Interviewer: The starting design is a 66-residue minibinder against a bacterial nucleoside triphosphate pyrophosphatase.

Target: MELILGSQSSTRANLLKEHGIKFEQKALYFDEESLKTTDPREFVYLACKGKLEKAKELLANNCAIVVADSVVSVGNRMQRKAKNKQEALEFLKRQNGHEIEVLTCSALISPVLEWLDLSVFRARLKAFDPSEIEKYLESGLWQESAGCVRLEDFHKPYIKSSSENLSVGLGLNVEGLLGALKLGAKLSSL

Starting binder: MTDEIKAKIISLLKGKNIKQVYVEDNNLVVLSDDEDEDAYRIFELRFFRGPELLKKILKEALEELK

Here is the predicted structure of the unmutated complex.
């Protein structure tokens, strides 16, 4: 069974690599601007479902496709990818010293099963160092992350406490994906 | 083989609050939400193959999860 990651995210690709999962990475387009909801949970579910439907158009025998979508929620207000540096600063100011949620919907489609999981990673953040905010903004590393959240670098030293599901916080429920892949392998022998 | 499939289903469903199990267009569908947390969590699992056998295996898996 050949696995395709239907995402251009380097963080999601790294999660798969770190777990020893072999894959091809392919772009997959879904028009997220077609979604009208402001509710983070509904948005990420519908975006993931939309990507999953697009993935079904590419599905071949002996192939599985994983897709995902993530948003950040702070005080029940959704933060998607920032459009520019000013919006990135506004996102970081709202996160500063507060609890954040990373909502990740992950989905797998194959000839034998479909799996979808919407899970939430929660973290309480310390106050950010203002000089580190400026360095982060200049680095441009924030541009591809929902809410400019990078648990693996900028945010890491500021995590006071968090839920244990870090992979969800990084943008893919890789543990659930592994379970779905293993089940799919057994079902394929029927 | 069915024991291995059941074990993997149990692993995927562990900790899920299963709300609905039904057959739709030859697919066995399992849906969940998270009633015990601050946020609603969605889980969907659809099987495209062997719906009668998988329905039996799923019933056994759900019984073991109780």
């Amino acid at each position: 069974m050949e696995l395709i990651l239907g995402s251009q995210s380097s963080t999601r690709a790294n999660l798969l690599k770190e777990h020893g999962i072999k894959f091809e990475q392919k772009a997959l387009y879904f028009d997220e601007e077609s979604l009208k909801t402001t509710d983070p949970r509904e948005f990420v579910y519908l975006a993931c479902k939309g990507k999953l439907e697009k993935a079904k158009e590419l599905l071949a025998n002996n192939c599985a496709i994983v897709v995902a979508d993530s948003v950040v929620s702070v005080g029940n207000r959704m933060q998607r990818k920032a459009k520019n540096k000013q919006e990135a600063l506004e996102f970081l100011k709202r996160q500063n010293g507060h609890e954040i949620e990373v909502l990740t919907c992950s989905a797998l489609i194959s000839p034998v099963l479909e799996w979808l999981d919407l899970s939430v990673f929660r973290a309480r953040l310390k106050a950010f160092d203002p000089s580190e905010i400026e360095k982060y903004l200049e680095s441009g590393l924030w541009q591809e992350s929902a809410g400019c959240v990078r648990l693996e670098d900028f945010h890491k030293p500021y995590i006071k406490s968090s839920s244990e599901n870090l992979s969800v916080g990084l943008g893919l429920n890789v543990e659930g994906l592994l379970g779905a892949l293993k089940l799919g392998a057994k079902l394929s022998s029927l | 083989m069915t024991d291995e499939i059941k074990a993997k289903i149990i692993s995927l469903l562990k900790g899920k609050n299963i709300k609905q199990v039904y057959v739709e267009d030859n697919n066995l569908v399992v849906l969940s939400d998270d009633e015990d947390e601050d946020a609603y969590r969605i889980f969907e699992l659809r099987f495209f193959r062997g719906p009668e056998l998988l329905k039996k295996i799923l019933k056994e898996a759900l019984e073991e999860l109780k």

How does it sit?

Designer: Every structure and effect on binding here comes from computation, not experiment. The binder's third strand and following loop pair with a target strand, through backbone hydrogen bonds from I42, E44, R46 and F48 to target L118, L116, E114 and V112. Its first helix lies against the target helix bearing L183, K186 and L187.

Interviewer: What do I to E at position 5 and R to H at position 41 do to the complex's strength?

Designer: They greatly weaken it in the prediction. Binder position 5 loses its packing against target L187 and L190, a greasy patch that probably suits glutamate poorly. Binder H41 also trades a backbone hydrogen bond to target R41 for contact with S119, so either mutation could matter.

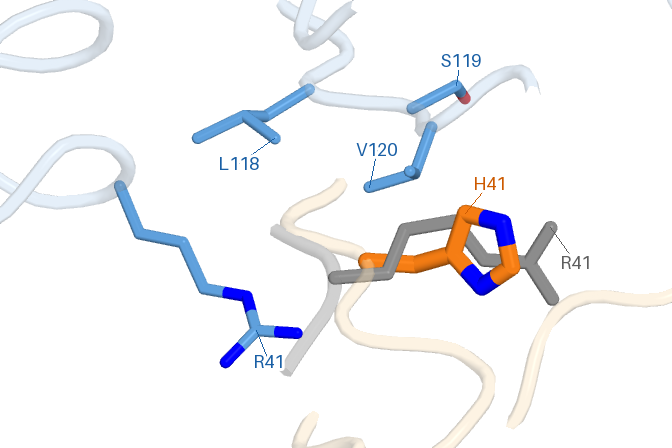
R to H at position 41, with the old side chain gray, the new orange, and target R41, L118 and S119 blue. Dashes in these pictures mark polar contacts in a single prediction; the description keeps to bonds found in a majority of the models.

Interviewer: How do R to E at position 41 and R to H at position 46 affect the bound state?

Designer: The modelled bound state is strongly destabilised, with no reliable placement. Histidine may be too short to lie along target E114 as binder R46 does.

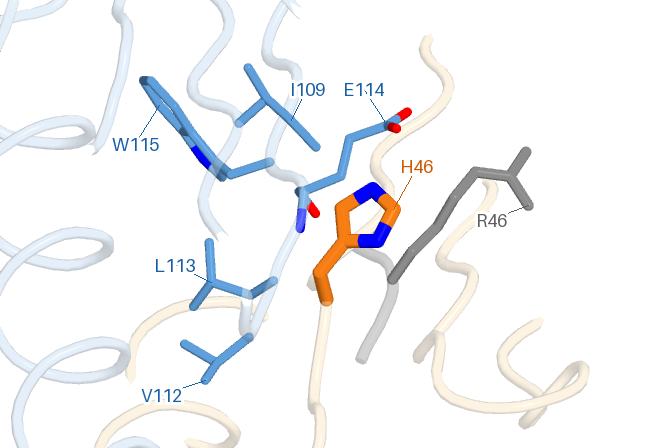
R to H at position 46, overlaid on the parent's pose beside target E114.

Interviewer: Tell me what K to H at position 16, D to Q at 38 and E to F at 44 do to affinity.

Designer: They sharply lower predicted affinity, leaving the pose uncertain. In the parent, still the starting design, K16 pairs with target D117, while E44 bonds to target K49 and Y45. Phenylalanine cannot make those polar bonds, a plausible cost.

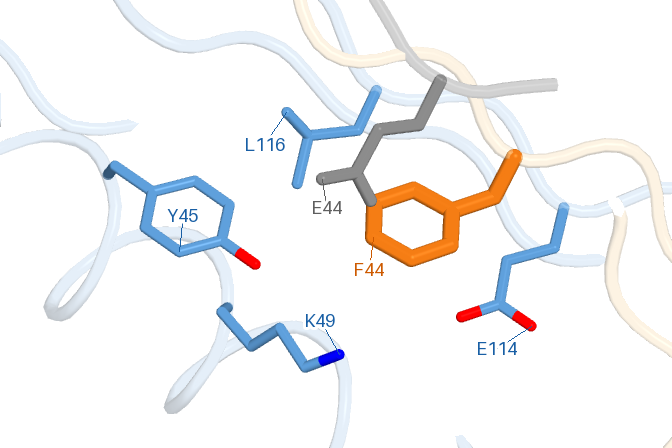
E to F at position 44, with target Y45 and K49.

Interviewer: Does binding improve with R to Y at position 41, L to A at 45 and R to L at 46?

Designer: No, predicted binding declines steeply. No dependable pose emerges, but alanine would offer target W115 less surface, and leucine has no charge for target E114.

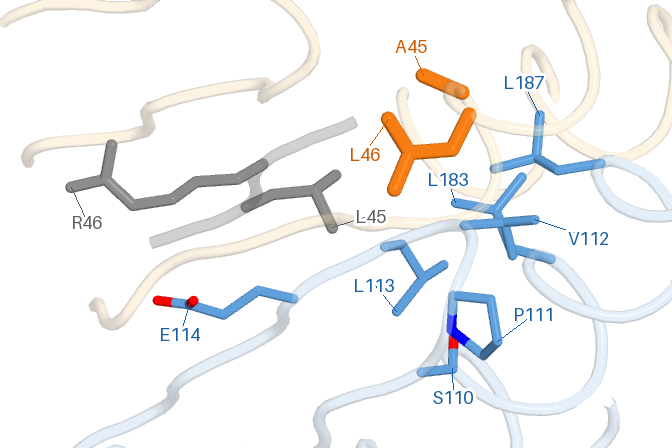
L to A at position 45 and R to L at 46, overlaid on the parent's pose near target L113 and E114.

Interviewer: Would ordering M to V at position 1 with R to I at 49 give me a better binder?

Designer: No, one predicted to be far worse, with no settled pose. Binder M1 has no stable contact and R49 rests against target V112, which hardly explains so large a drop.

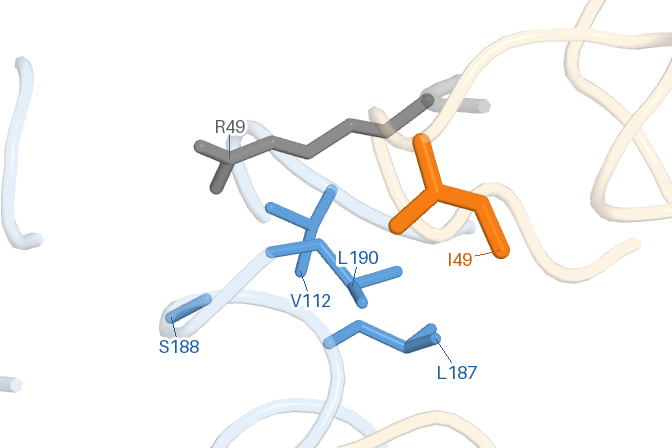
R to I at position 49, overlaid on the parent's pose near target V112 and L190.

Interviewer: What do A to W at position 39, F to W at 43 and L to Y at 45 do to the complex?

Designer: They are predicted to weaken it greatly, and its arrangement is unresolved. Binder F43 and L45 both lean on target W115, so larger side chains might crowd the paired strands.

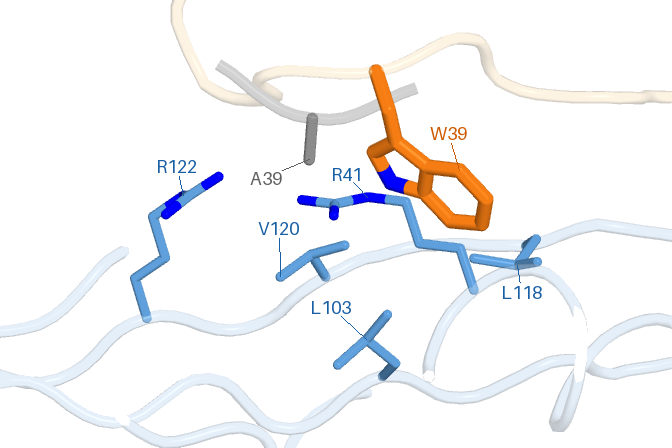
A to W at position 39, with target R41 and R122.

Interviewer: How would you characterise R to K at position 41, F to G at 43 and R to A at 46?

Designer: As strongly destabilising in the model, with no trustworthy pose. This candidate removes side chains that meet target W115 and E114, and glycine may loosen the binder's strand.

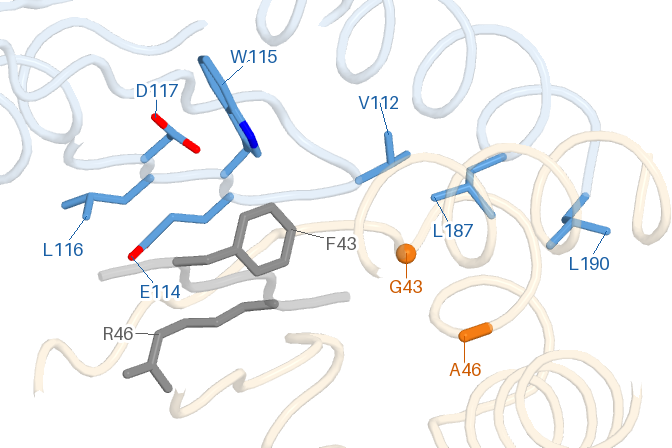
F to G at position 43 and R to A at 46, overlaid on the parent's pose beside target E114 and W115.

Interviewer: Tell me how L to Y at position 45 and F to L at 48 change affinity.

Designer: Computed affinity falls sharply, and the placement is doubtful. Binder F48 covers target I109, V112, L113 and E114, a surface leucine may fill less well, while tyrosine may fit poorly beside target W115.

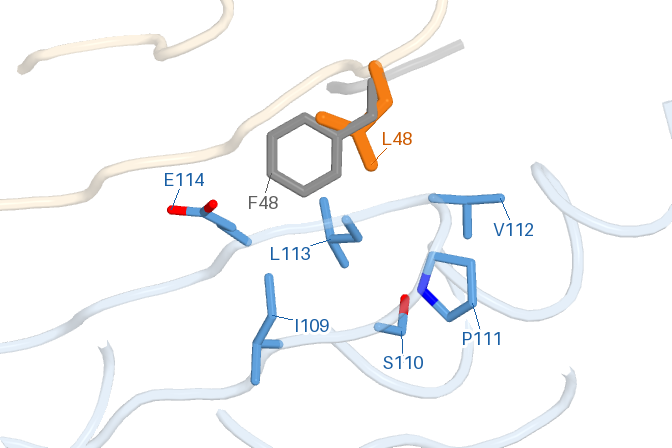
F to L at position 48, with target I109 and V112.

Interviewer: Compared with the parent, does binding improve with Y to Q at position 40 and R to K at 46?

Designer: Yes, predicted binding improves greatly, and this candidate becomes the parent. Binder Q40 touches target R41 and Y45, where tyrosine reaches only R41, and binder S32 gains a hydrogen bond to that arginine. Binder K46 keeps the backbone bond to target E114 but drops the salt bridge. Slimmer glutamine may help its loop settle, though neither mutation appears alone.

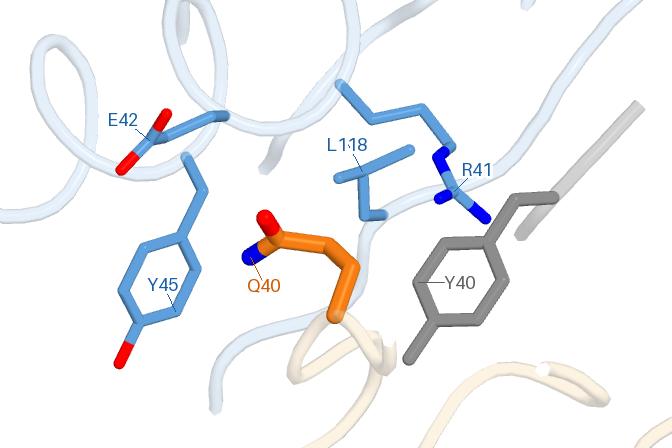
Y to Q at position 40, with the earlier binder overlaid on the new pose beside target R41 and Y45.

Interviewer: Would F to K at position 48, R to V at 49 and L to I at 54 give me a better binder?

Designer: Yes, in the prediction, and all three carry forward. Binder K48 keeps most of phenylalanine's packing, adding a salt bridge to target E114 and a hydrogen bond to the S110 backbone. Binder V49 rests on target V112, giving up arginine's bonds to the backbone around L187, while I54 only grazes target L187. Lysine's long stem and charged tip seem to suit this spot, but the credit may be shared.

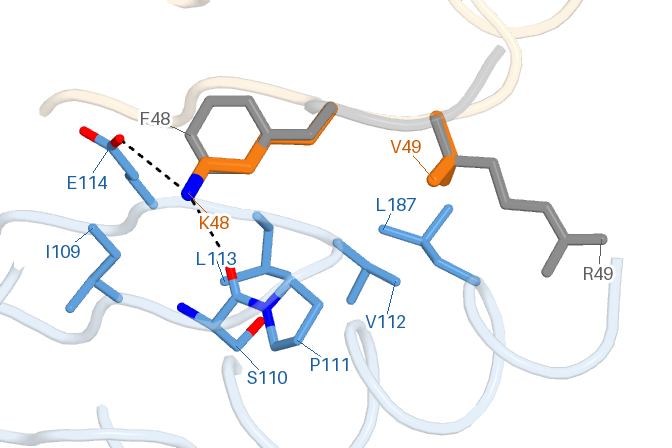
F to K at position 48 and R to V at 49, with target S110, V112 and E114.

Interviewer: What do D to P at position 34 and I to M at 42 do to the complex's strength?

Designer: They weaken the modelled complex. Proline removes binder D34's salt bridge to target R41, and binder S32 and D38 lose their hydrogen bonds there too. Methionine keeps the backbone bond to target L118 but packs against R41 instead, apparently too little compensation.

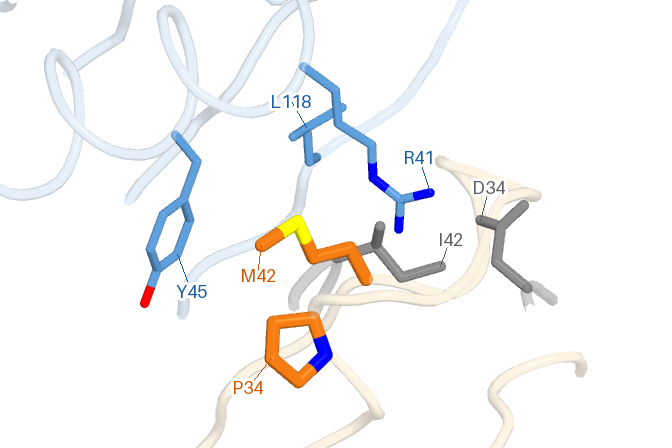
D to P at position 34 and I to M at 42, with target R41 and L118.

Interviewer: How do E to G at position 4 and S to G at 32 affect the bound state?

Designer: They are predicted to destabilise it strongly. The glycines erase binder E4's salt bridge to target K186 and S32's hydrogen bond to target R41. Binder D34 and D38 also release that arginine, so two separate anchors seem to suffer.

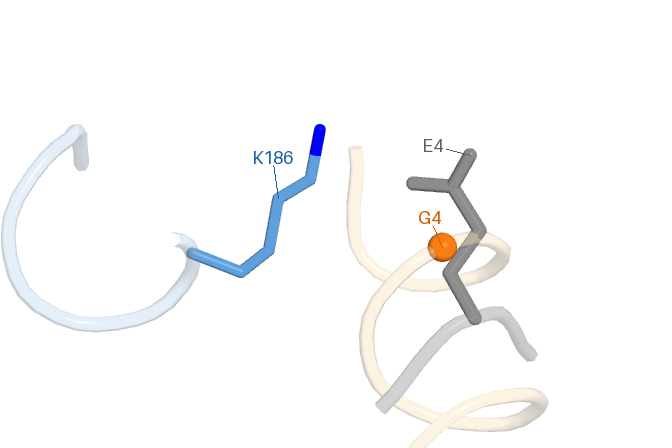
E to G at position 4, with target K186.

Interviewer: Tell me what K to E at position 8 and K to L at 16 do to affinity.

Designer: They lower predicted affinity. Binder E8 still lies against target K182, L183 and K186, but L16 cannot pair with target D117. Binder R41 picks up that salt bridge, yet S32 and D38 lose their bonds to target R41, which may contribute.

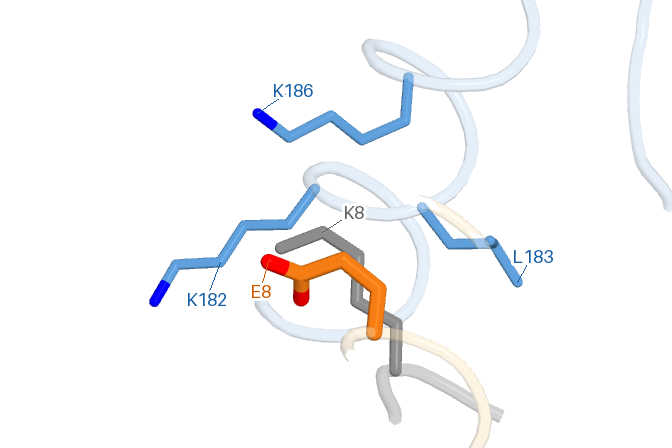
K to E at position 8, with target K182, L183 and K186.

Interviewer: Does binding improve with K to I at position 16 and I to V at 42?

Designer: No, computed binding declines steeply. Binder V42 holds target L118 and adds contact with Y45. The likelier costs are binder K16's lost salt bridge to target D117 and the lost bonds from binder S32, D34 and D38 to target R41.

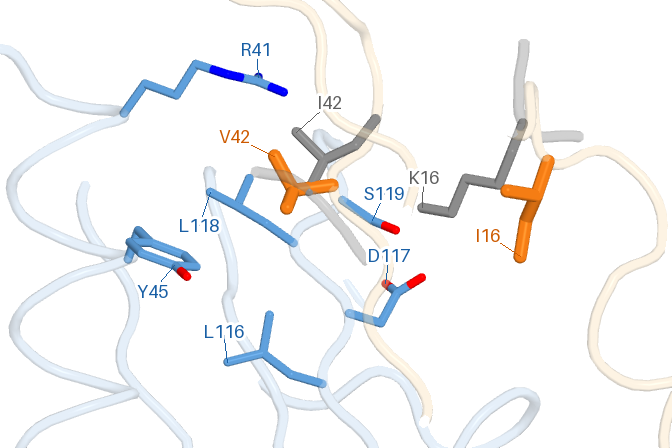
K to I at position 16 and I to V at 42, with target Y45, D117 and L118.

Interviewer: Would ordering T to E at position 2, Q to Y at 40 and F to L at 43 give me a better binder?

Designer: No, one expected to be far worse. Leucine only brushes target W115, where phenylalanine packs. Tyrosine swaps target Y45 for L118, and binder S32 and D38 again let go of target R41. Binder position 2 makes no lasting contact either way.

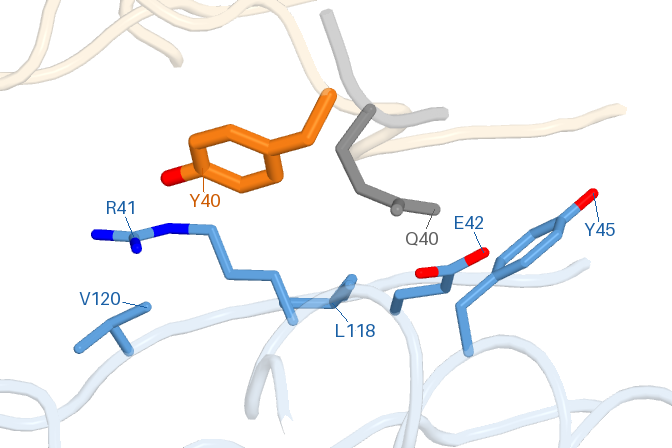
Q to Y at position 40, with target R41, Y45 and L118.

Interviewer: What do K to E at position 8, I to V at 10 and Q to Y at 40 do to the complex?

Designer: They weaken it in the model. Binder E8 loses contact with target K186, and position 10 stays off the interface. Tyrosine finds no stable partner, and the bonds from binder S32 and D38 to target R41 vanish, again suggesting that glutamine suits this loop.

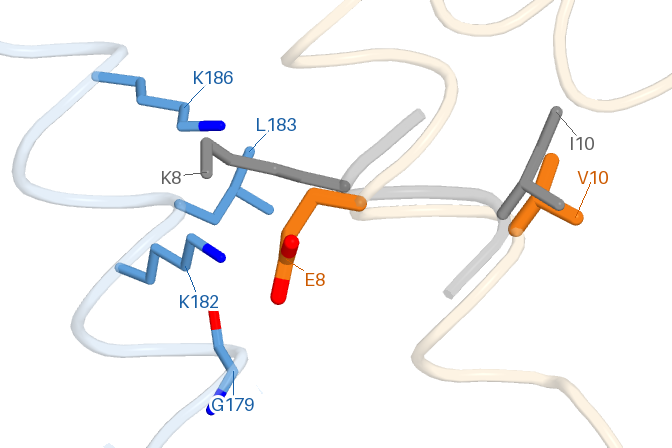
K to E at position 8 and I to V at 10, with target K182, L183 and K186.

Interviewer: Which design is best overall?

Designer: The one carrying Q40, K46, K48, V49 and I54, predicted to bind far better than the start.

Final binder: MTDEIKAKIISLLKGKNIKQVYVEDNNLVVLSDDEDEDAQRIFELKFKVGPELIKKILKEALEELK

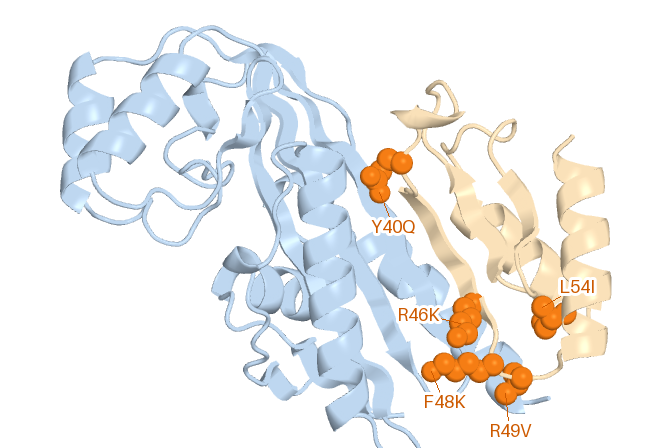
The final complex, with the target pale blue, the binder pale orange and the mutated side chains as orange spheres.

Interviewer: What does this target want from a binder?

Designer: The predictions favor backbone pairing along binder positions 42 to 48, with hydrophobic I42, F43 and L45 against target L118 and W115. Binder I5, I9, L12 and F47 supply greasy side chains for the target helix around L183 and L187.

Around that core they favor complementary charges: binder E4, K16, E44 and K48 facing target K186, D117, K49 and E114. Target R41 seems best held by a polar loop containing S32, D34 and Q40.

They disfavor charge at binder position 5, uncharged replacements at 16 or 46, tyrosine at 40, and resizing 43 or 45. Since every candidate combines mutations, each of these preferences remains an inference.